# Recognition of an archaeal RelE/ParE toxin by a nanobody

A glutamine on an exposed strand is the landmark of this site, lying between a run of hydrophobic residues and a short, charged helix. It belongs to a type II toxin-antitoxin system RelE/ParE family toxin from an unclassified Cenarchaeum, and the binder is a nanobody of 126 residues.

Target sequence: MTSEVKWILVQSRQYEKHRKRYQHDQNVSKTLCERLKSLQDAKDPERLGDIKVGPLNGAYGTRLSKSVRLLFMVDRGAKIIRLLGIGDHKNVYHHD

Starting nanobody: QVQLVESGGGLVQAGDSLRLSCAASGRTFSINVVAWFRQAPGKEREFVAAINLNIPLTYYADSVRGRFTISKDNAKNTVNLRMNSLKSEDTAIYYCAASSGRFNEYLLKPSFYNYWGQGTQVTVSS

This is the structural model for those sequences.
């Protein structure tokens, strides 16, 4: 009943490009795995991130390390979470 | 061409555990997603669980979440489905399926998957 919302995590091309850049960073990769599992199982995945403003208005970010963030969006109508990117806070919006 | 072979099916009692394995051969370098589906008599094939082979990202059908675990065994190059707390409703032919696609909106649809095994029977007696 309370777990009726199950999210498919949709991997964008940009997200996969970014993820590959960090694949050998053991701390980022481990934390990414933990965050993805938490997002999948969350009733309100928005609460697991901070809302972003500017060009990515409506997106959320959650920390993977001191400087690295995972960006995502929640589409409640489709019951999906779109993984938008991974990167340094300043770069994830502007480089990829 | 990719070939998938399931193993590990059998007859068990309700409450028991069972482990299915999916072995892949052929041109497997392009496979990104492996999933298990099941089909009970008179029903359509339904999604059970999926795993992304490039990052440990999994997804489960609601009916099995918390009871079943999909995982990759790197030593044996298999994708396994550990099924705990089995119920009579879990009785079905279990199929391994593989796709070259990314996790996306169609993950639960059989049409997302390019390759299929022949299936292994799991029977759970009450």
């Amino acid at each position: 009943m309370t777990s009726e919302v199950k999210w498919i995590l949709v991997q964008s091309r940009q997200y996969e490009k970014h993820r590959k850049r960090y694949q050998h960073d053991q701390n980022v990769s481990k934390t990414l795995c933990e965050r993805l599992k938490s997002l999948q199982d969350a009733k309100d995945p928005e609460r697991l991130g901070d809302i972003k403003v500017g060009p990515l208005n409506g997106a959320y970010g959650t920390r993977l390390s001191k400087s690295v963030r995972l960006l995502f969006m929640v589409d409640r109508g489709a019951k999906i979470i779109r993984l938008l990117g991974i990167g340094d806070h300043k770069n994830v919006y502007h480089h990829d | 061409q990719v070939q998938l072979v399931e193993s590990g099916g059998g007859l068990v009692q309700a409450g028991d555990s069972l482990r299915l394995s999916c072995a892949a051969s052929g041109r497997t370098f392009s496979i990104n997603v492996v999933a298990w589906f099941r089909q009970a008599p008179g029903k359509e094939r339904e999604f059970v669980a999926a795993i992304n082979l490039n990052i440990p990202l999994t997804y489960y059908a609601d009916s099995v979440r918390g009871r079943f675990t999909i995982s990759k065994d790197n030593a044996k190059n298999t994708v396994n489905l550990r099924m705990n707390s089995l119920k009579s409703e879990d009785t079905a032919i279990y199929y391994c399926a593989a796709s070259s696609g990314r996790f996306n909106e169609y993950l639960l649809k059989p049409s997302f998957y390019n390759y299929w095994g022949q299936g292994t029977q799991v029977t759970v007696s009450s």

Numbering runs sequentially along each chain, without an antibody scheme. In the starting complex, the nanobody's Asn52, Arg102 and Phe103 converge on that glutamine, the toxin's Gln11. CDR2 reaches both the strand and the helix bearing Leu36 and Gln40, while CDR3 extends toward Ile80 and Arg82.

Every structure and effect described here is computed from a model of the complex, and none is measured. Each step alters the nanobody and is compared with the parent, the best design up to that point.

Step 1. N104V+L108A changes two CDR3 residues at the fringe of the interface: Asn104 grazes the toxin's Ile8 and Val10, and Leu108 grazes Ile8. The pair is predicted to be severely damaging. No reliable binding arrangement emerges, a loss that such light contacts do not explain.

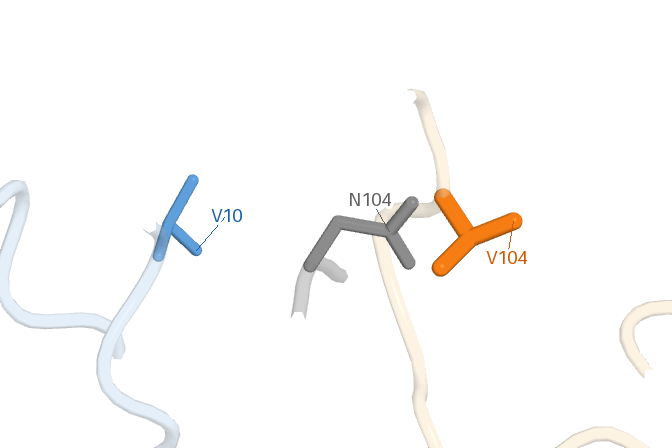
N104V near the toxin's Val10, overlaid on the parent's pose, with the old side chain gray, the new one orange and target residues blue. Each close-up shows one of several predicted models, with close polar atoms joined by dashes; the description keeps to bonds found in a majority of the models.

Step 2. T58Q+Y59I alters CDR2, where the backbone of Thr58 hydrogen-bonds to the toxin's Gln40 and Tyr59 rests against Lys6, Trp7 and Ile8. The prediction is one of severe damage, with no dependable pose. Isoleucine may be unable to cover the strand as a flat ring does, though either change could be responsible.

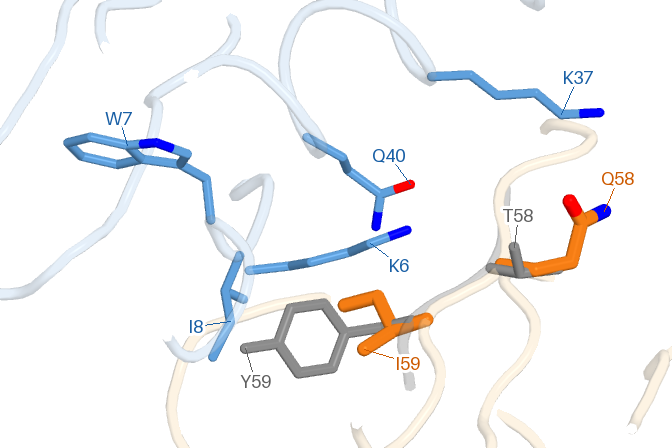
T58Q and Y59I with the toxin's Lys6, Trp7, Ile8, Lys37 and Gln40.

Step 3. P56L+R102G+F103L involves both loops. Pro56 touches the toxin's Cys33, Arg102 and Phe103 both hydrogen-bond to Gln11, and Arg102 also lies against Glu16, near the like charge of Arg13. The combination is predicted to be damaging, and its placement becomes uncertain. Removing the arginine side chain and the aromatic ring together plausibly weakens the hold around Gln11.

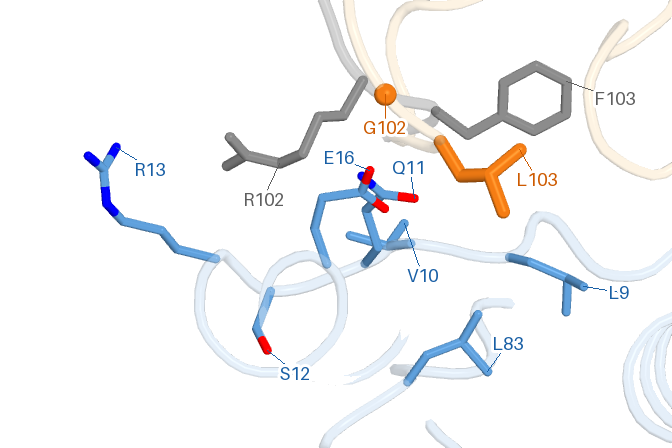
R102G and F103L beside the toxin's Gln11, Arg13 and Glu16.

Step 4. P56V+Y59M replaces the CDR2 proline that meets the toxin's Cys33 and the tyrosine that lies along Lys6 to Ile8. This is predicted to be highly damaging. The model cannot settle on a complex, perhaps because two rigid side chains give way to residues that allow more movement.

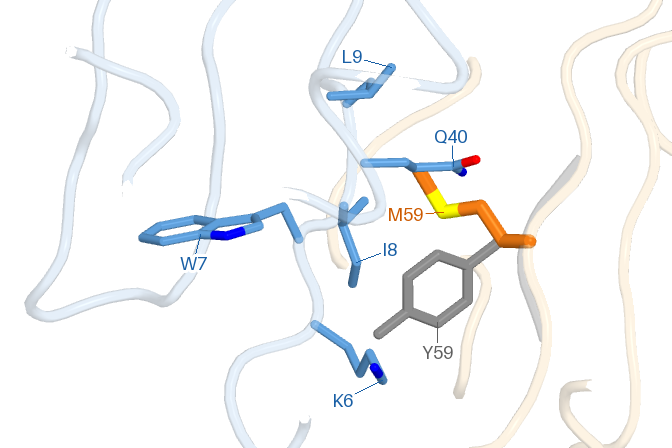
Y59M overlaid on the parent's pose, beside toxin residues Lys6 to Leu9 and Gln40.

Step 5. G101S adds a small side chain at a CDR3 position with no steady toxin contact. The change is predicted to be advantageous, and the variant becomes the parent. Ser101 makes no steady contact either, but the pose shifts. The nanobody's Ile55 gains the toxin's Leu9 and Gln11, and Leu57 gains Lys37. Meanwhile Asn52 loses its hydrogen bond to Gln11, Pro56 leaves Cys33 and Tyr59 leaves Lys6. The effect is probably indirect, since serine restricts a backbone that glycine leaves flexible.

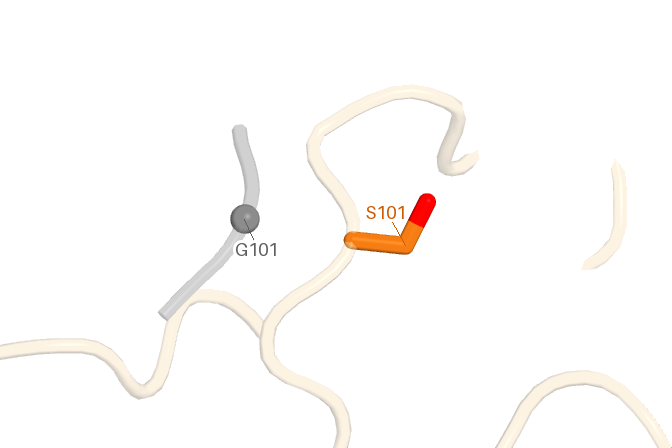
G101S, with no toxin residue near enough to be drawn.

Step 6. L57I swaps one isomer for another in CDR2, where Leu57 nestles among the toxin's Leu9, Leu36, Lys37 and Gln40. It is predicted to be damaging. Ile57 keeps Leu36 and Lys37 but loses Leu9 and Gln40. Branching closer to the backbone apparently prevents it from bridging strand and helix.

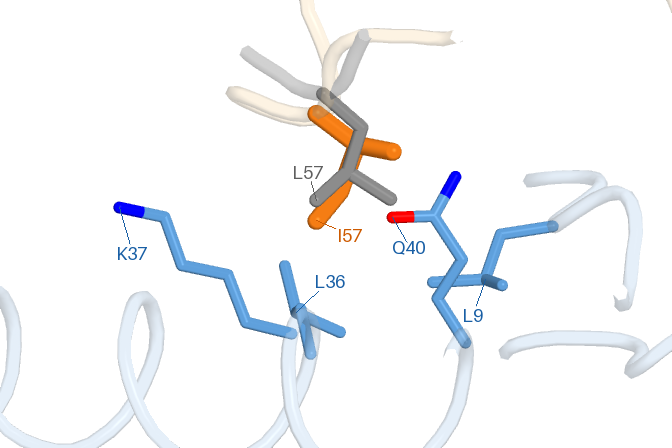
L57I among the toxin's Leu9, Leu36, Lys37 and Gln40.

Step 7. N104M+L107I+L108H reworks CDR3. In this parent, Asn104 hydrogen-bonds to the backbone of the toxin's Leu9, Leu107 contacts Ile8, and Leu108 contacts Val5. Severe damage is predicted, and no credible pose remains. A polar histidine may suit the hydrophobic strand poorly, but its effect cannot be separated from the others.

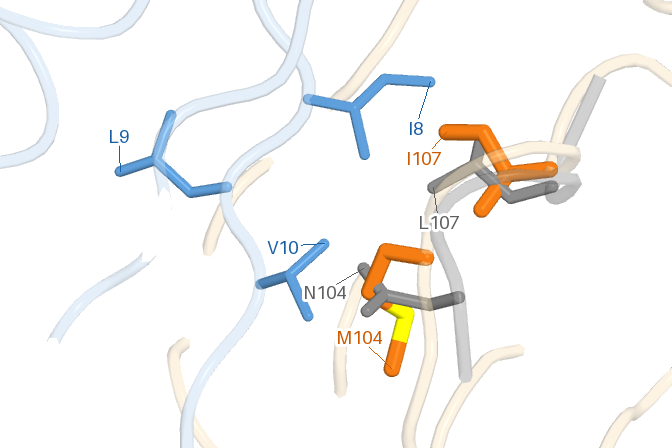
N104M and L107I overlaid on the parent's pose, next to the toxin's Ile8, Leu9 and Val10.

Step 8. L57D+E105S+L107F changes the leucine between the toxin's Leu9 and Leu36, the glutamate that touches Ile80 and forms a salt bridge with Arg82, and the leucine against Ile8. The set is predicted to be strongly damaging, leaving the docking unresolved. Placing a carboxylate among leucines and removing a salt bridge are both plausible costs.

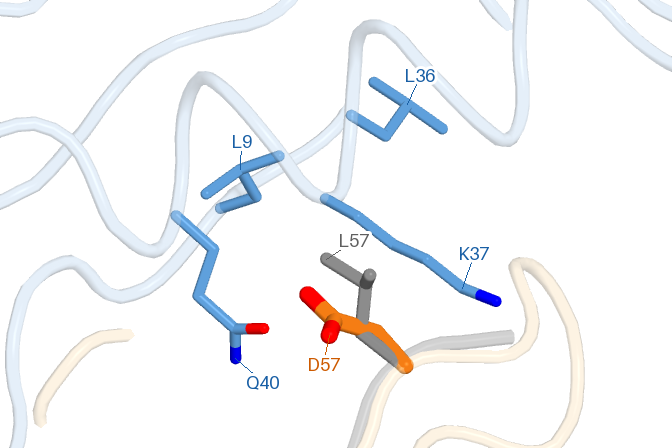
L57D overlaid on the parent's pose, with the toxin's Leu9, Leu36, Lys37 and Gln40.

Step 9. I55N+L57M+Y59I runs along CDR2. Ile55 contacts the toxin's Leu9, Gln11 and Leu83, Leu57 spans strand and helix, and Tyr59 lies on Ile8 while hydrogen-bonding to the Leu9 backbone. Together the changes are predicted to be severely damaging. No trustworthy complex forms, probably because much of the loop's hydrophobic face is altered at once.

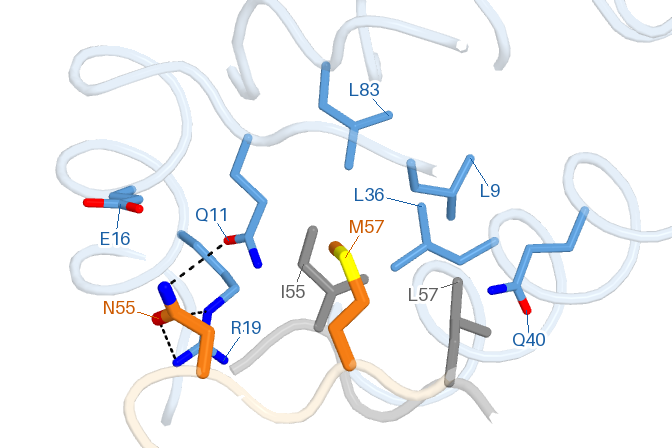
I55N and L57M near the toxin's Leu9, Gln11, Leu36, Gln40 and Leu83.

Step 10. L57F puts an aromatic ring where leucine meets the toxin's Leu9, Leu36, Lys37 and Gln40. This single change is predicted to be highly damaging, and the pose is no longer well defined. Taken with the isoleucine result, it suggests that the pocket selects for shape as well as hydrophobicity.

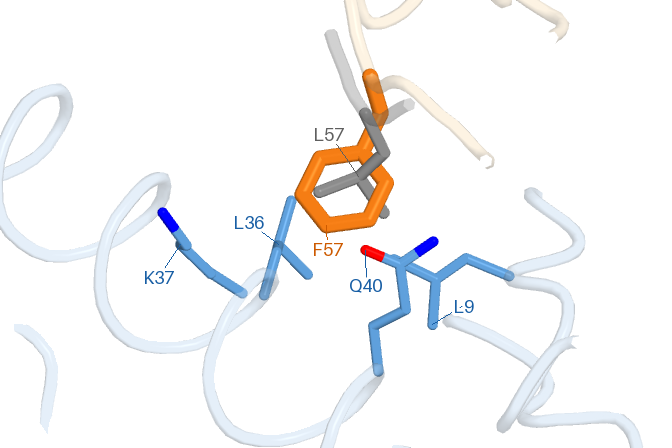
L57F with the toxin's Leu9, Leu36, Lys37 and Gln40.

Step 11. Y59S retains a hydroxyl but removes the ring of the tyrosine that covers the toxin's Ile8 and bonds to the Leu9 backbone. The model predicts severe damage and finds no convincing arrangement. Serine is presumably too short for either job, and the tyrosine's loss could account for the earlier results involving this position.

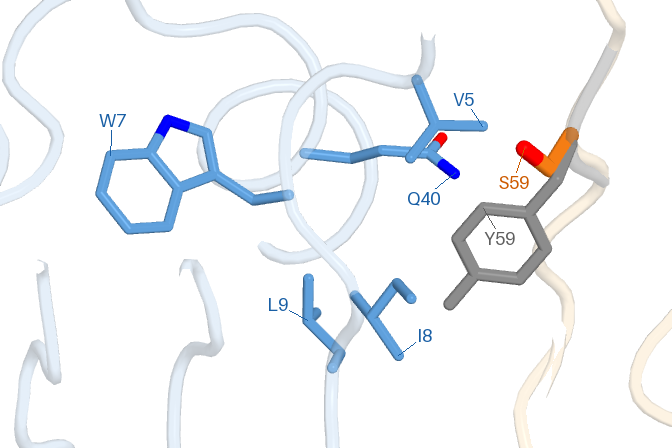
Y59S overlaid on the parent's pose, near the toxin's Val5, Trp7, Ile8, Leu9 and Gln40.

Step 12. Y59P+N104R replaces a CDR2 residue and a CDR3 residue that each hydrogen-bond to the backbone of the toxin's Leu9. The pair is predicted to be strongly damaging, with no secure placement. Losing Tyr59 may be explanation enough, so little can be concluded about the arginine.

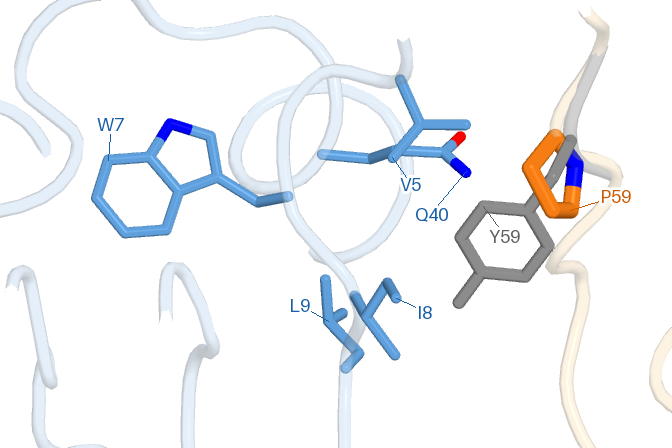
Y59P overlaid on the parent's pose, with the toxin's Val5, Trp7, Ile8, Leu9 and Gln40.

Step 13. I55L+F112Y changes the CDR2 isoleucine against the toxin's Leu9, Gln11 and Leu83, together with a CDR3 phenylalanine that has no steady contact. The pair is predicted to be advantageous, and both changes pass into the new parent. Leu55 keeps Leu9 and Gln11 and exchanges Leu83 for Leu36, while Tyr112 still lacks a steady contact. A better fit toward the helix is a reasonable inference, although the tyrosine could contribute indirectly.

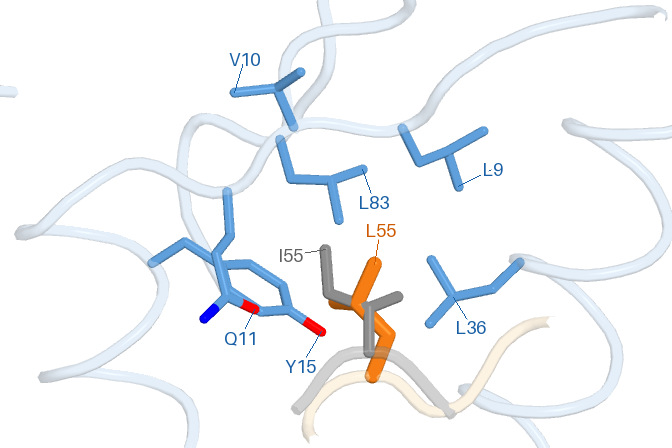
I55L among the toxin's Leu9, Gln11, Tyr15, Leu36 and Leu83.

Step 14. L108V shortens the CDR3 leucine that lies against the toxin's Val5 and Ile8. Though chemically conservative, it is predicted to be severely damaging, and the complex loses its definition. Valine may lack the reach to cover the strand, or its early branching may disturb the loop.

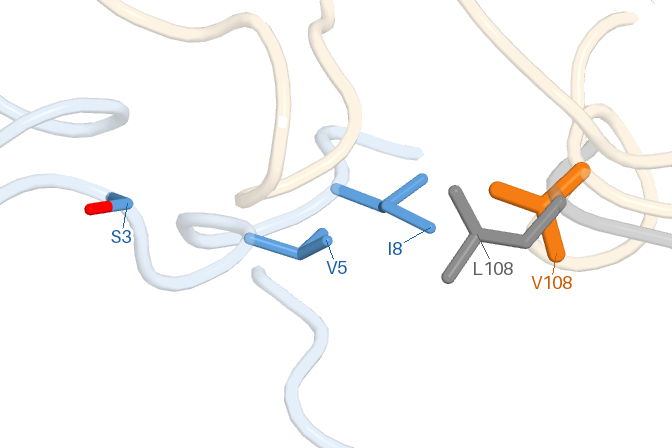
L108V beside the toxin's Ser3, Val5 and Ile8.

Step 15. N54G+T58P+N104T changes CDR2's Asn54, which brushes the toxin's Gln11, and Thr58, whose backbone bonds to Gln40, along with CDR3's Asn104, which bonds to the Leu9 backbone. The combination is predicted to be advantageous and is carried forward whole. Gly54 still brushes Gln11, and Pro58 keeps the Gln40 bond, presumably through its carbonyl. Thr104 gives up the Leu9 bond and only skims the strand, while the nanobody's Asn52 regains its bond to Gln11. Glycine and proline may settle CDR2 into a better shape, but no change can be credited individually.

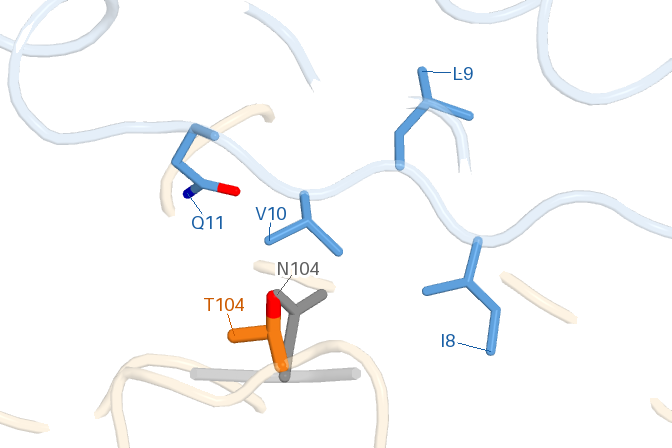
N104T alongside the toxin's Ile8, Leu9, Val10 and Gln11.

Step 16. T104V+E105W+L108M alters CDR3, where Thr104 skims the toxin's strand from Ile8 to Gln11, Glu105 touches Ile80, and Leu108 touches Ile8. The predicted effect is highly damaging, and no reliable pose is found. Tryptophan may crowd the surface near Ile80 and Arg82, or methionine may substitute poorly for leucine.

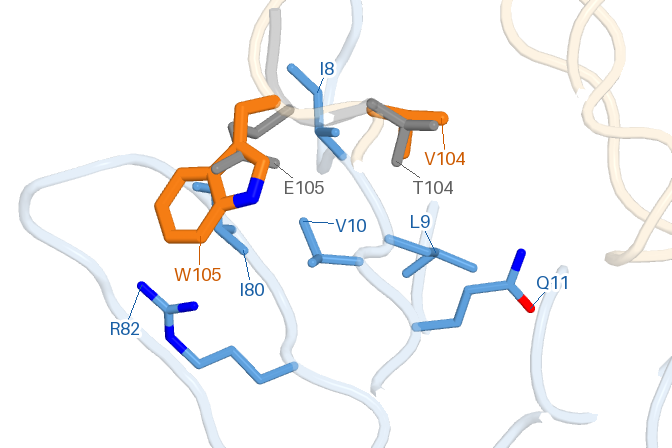
T104V and E105W near toxin residues Ile8 to Gln11, Ile80 and Arg82.

The best design is the product of step 15, carrying N54G+I55L+T58P+G101S+N104T+F112Y. It is predicted to be far better than the starting nanobody, with a moderately confident interface.

Final nanobody: QVQLVESGGGLVQAGDSLRLSCAASGRTFSINVVAWFRQAPGKEREFVAAINLGLPLPYYADSVRGRFTISKDNAKNTVNLRMNSLKSEDTAIYYCAASSSRFTEYLLKPSYYNYWGQGTQVTVSS

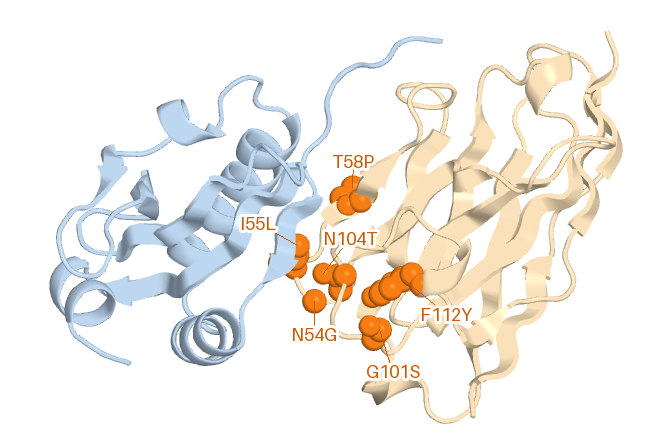
The whole final complex, with the toxin pale blue, the nanobody pale orange and the side chains that differ from the start as orange spheres.

For this toxin, the predictions favor closely fitted hydrophobic side chains along the Ile8 to Gln11 strand and the neighboring helix. The clearest preferences on the nanobody are leucine at 57, bridging the toxin's Leu9 and Leu36; tyrosine at 59, covering Ile8 and bonding to the Leu9 backbone; and leucine at 108, also against Ile8. Even similar residues fare poorly at 57 and 108.

With less direct evidence, they favor leucine at 55 against the toxin's Gln11, Tyr15 and Leu36, and polar partners around this core. In the final model Asn52 bonds to Gln11, the backbone of Pro58 bonds to Gln40, Arg102 forms a salt bridge with Glu16 despite nearby Arg13, and Glu105 rests against Ile80. Serine is preferred to glycine at 101, probably for loop shape. The changes to avoid are early branching or an aromatic ring at 57, loss of the tyrosine at 59, and shortening at 108.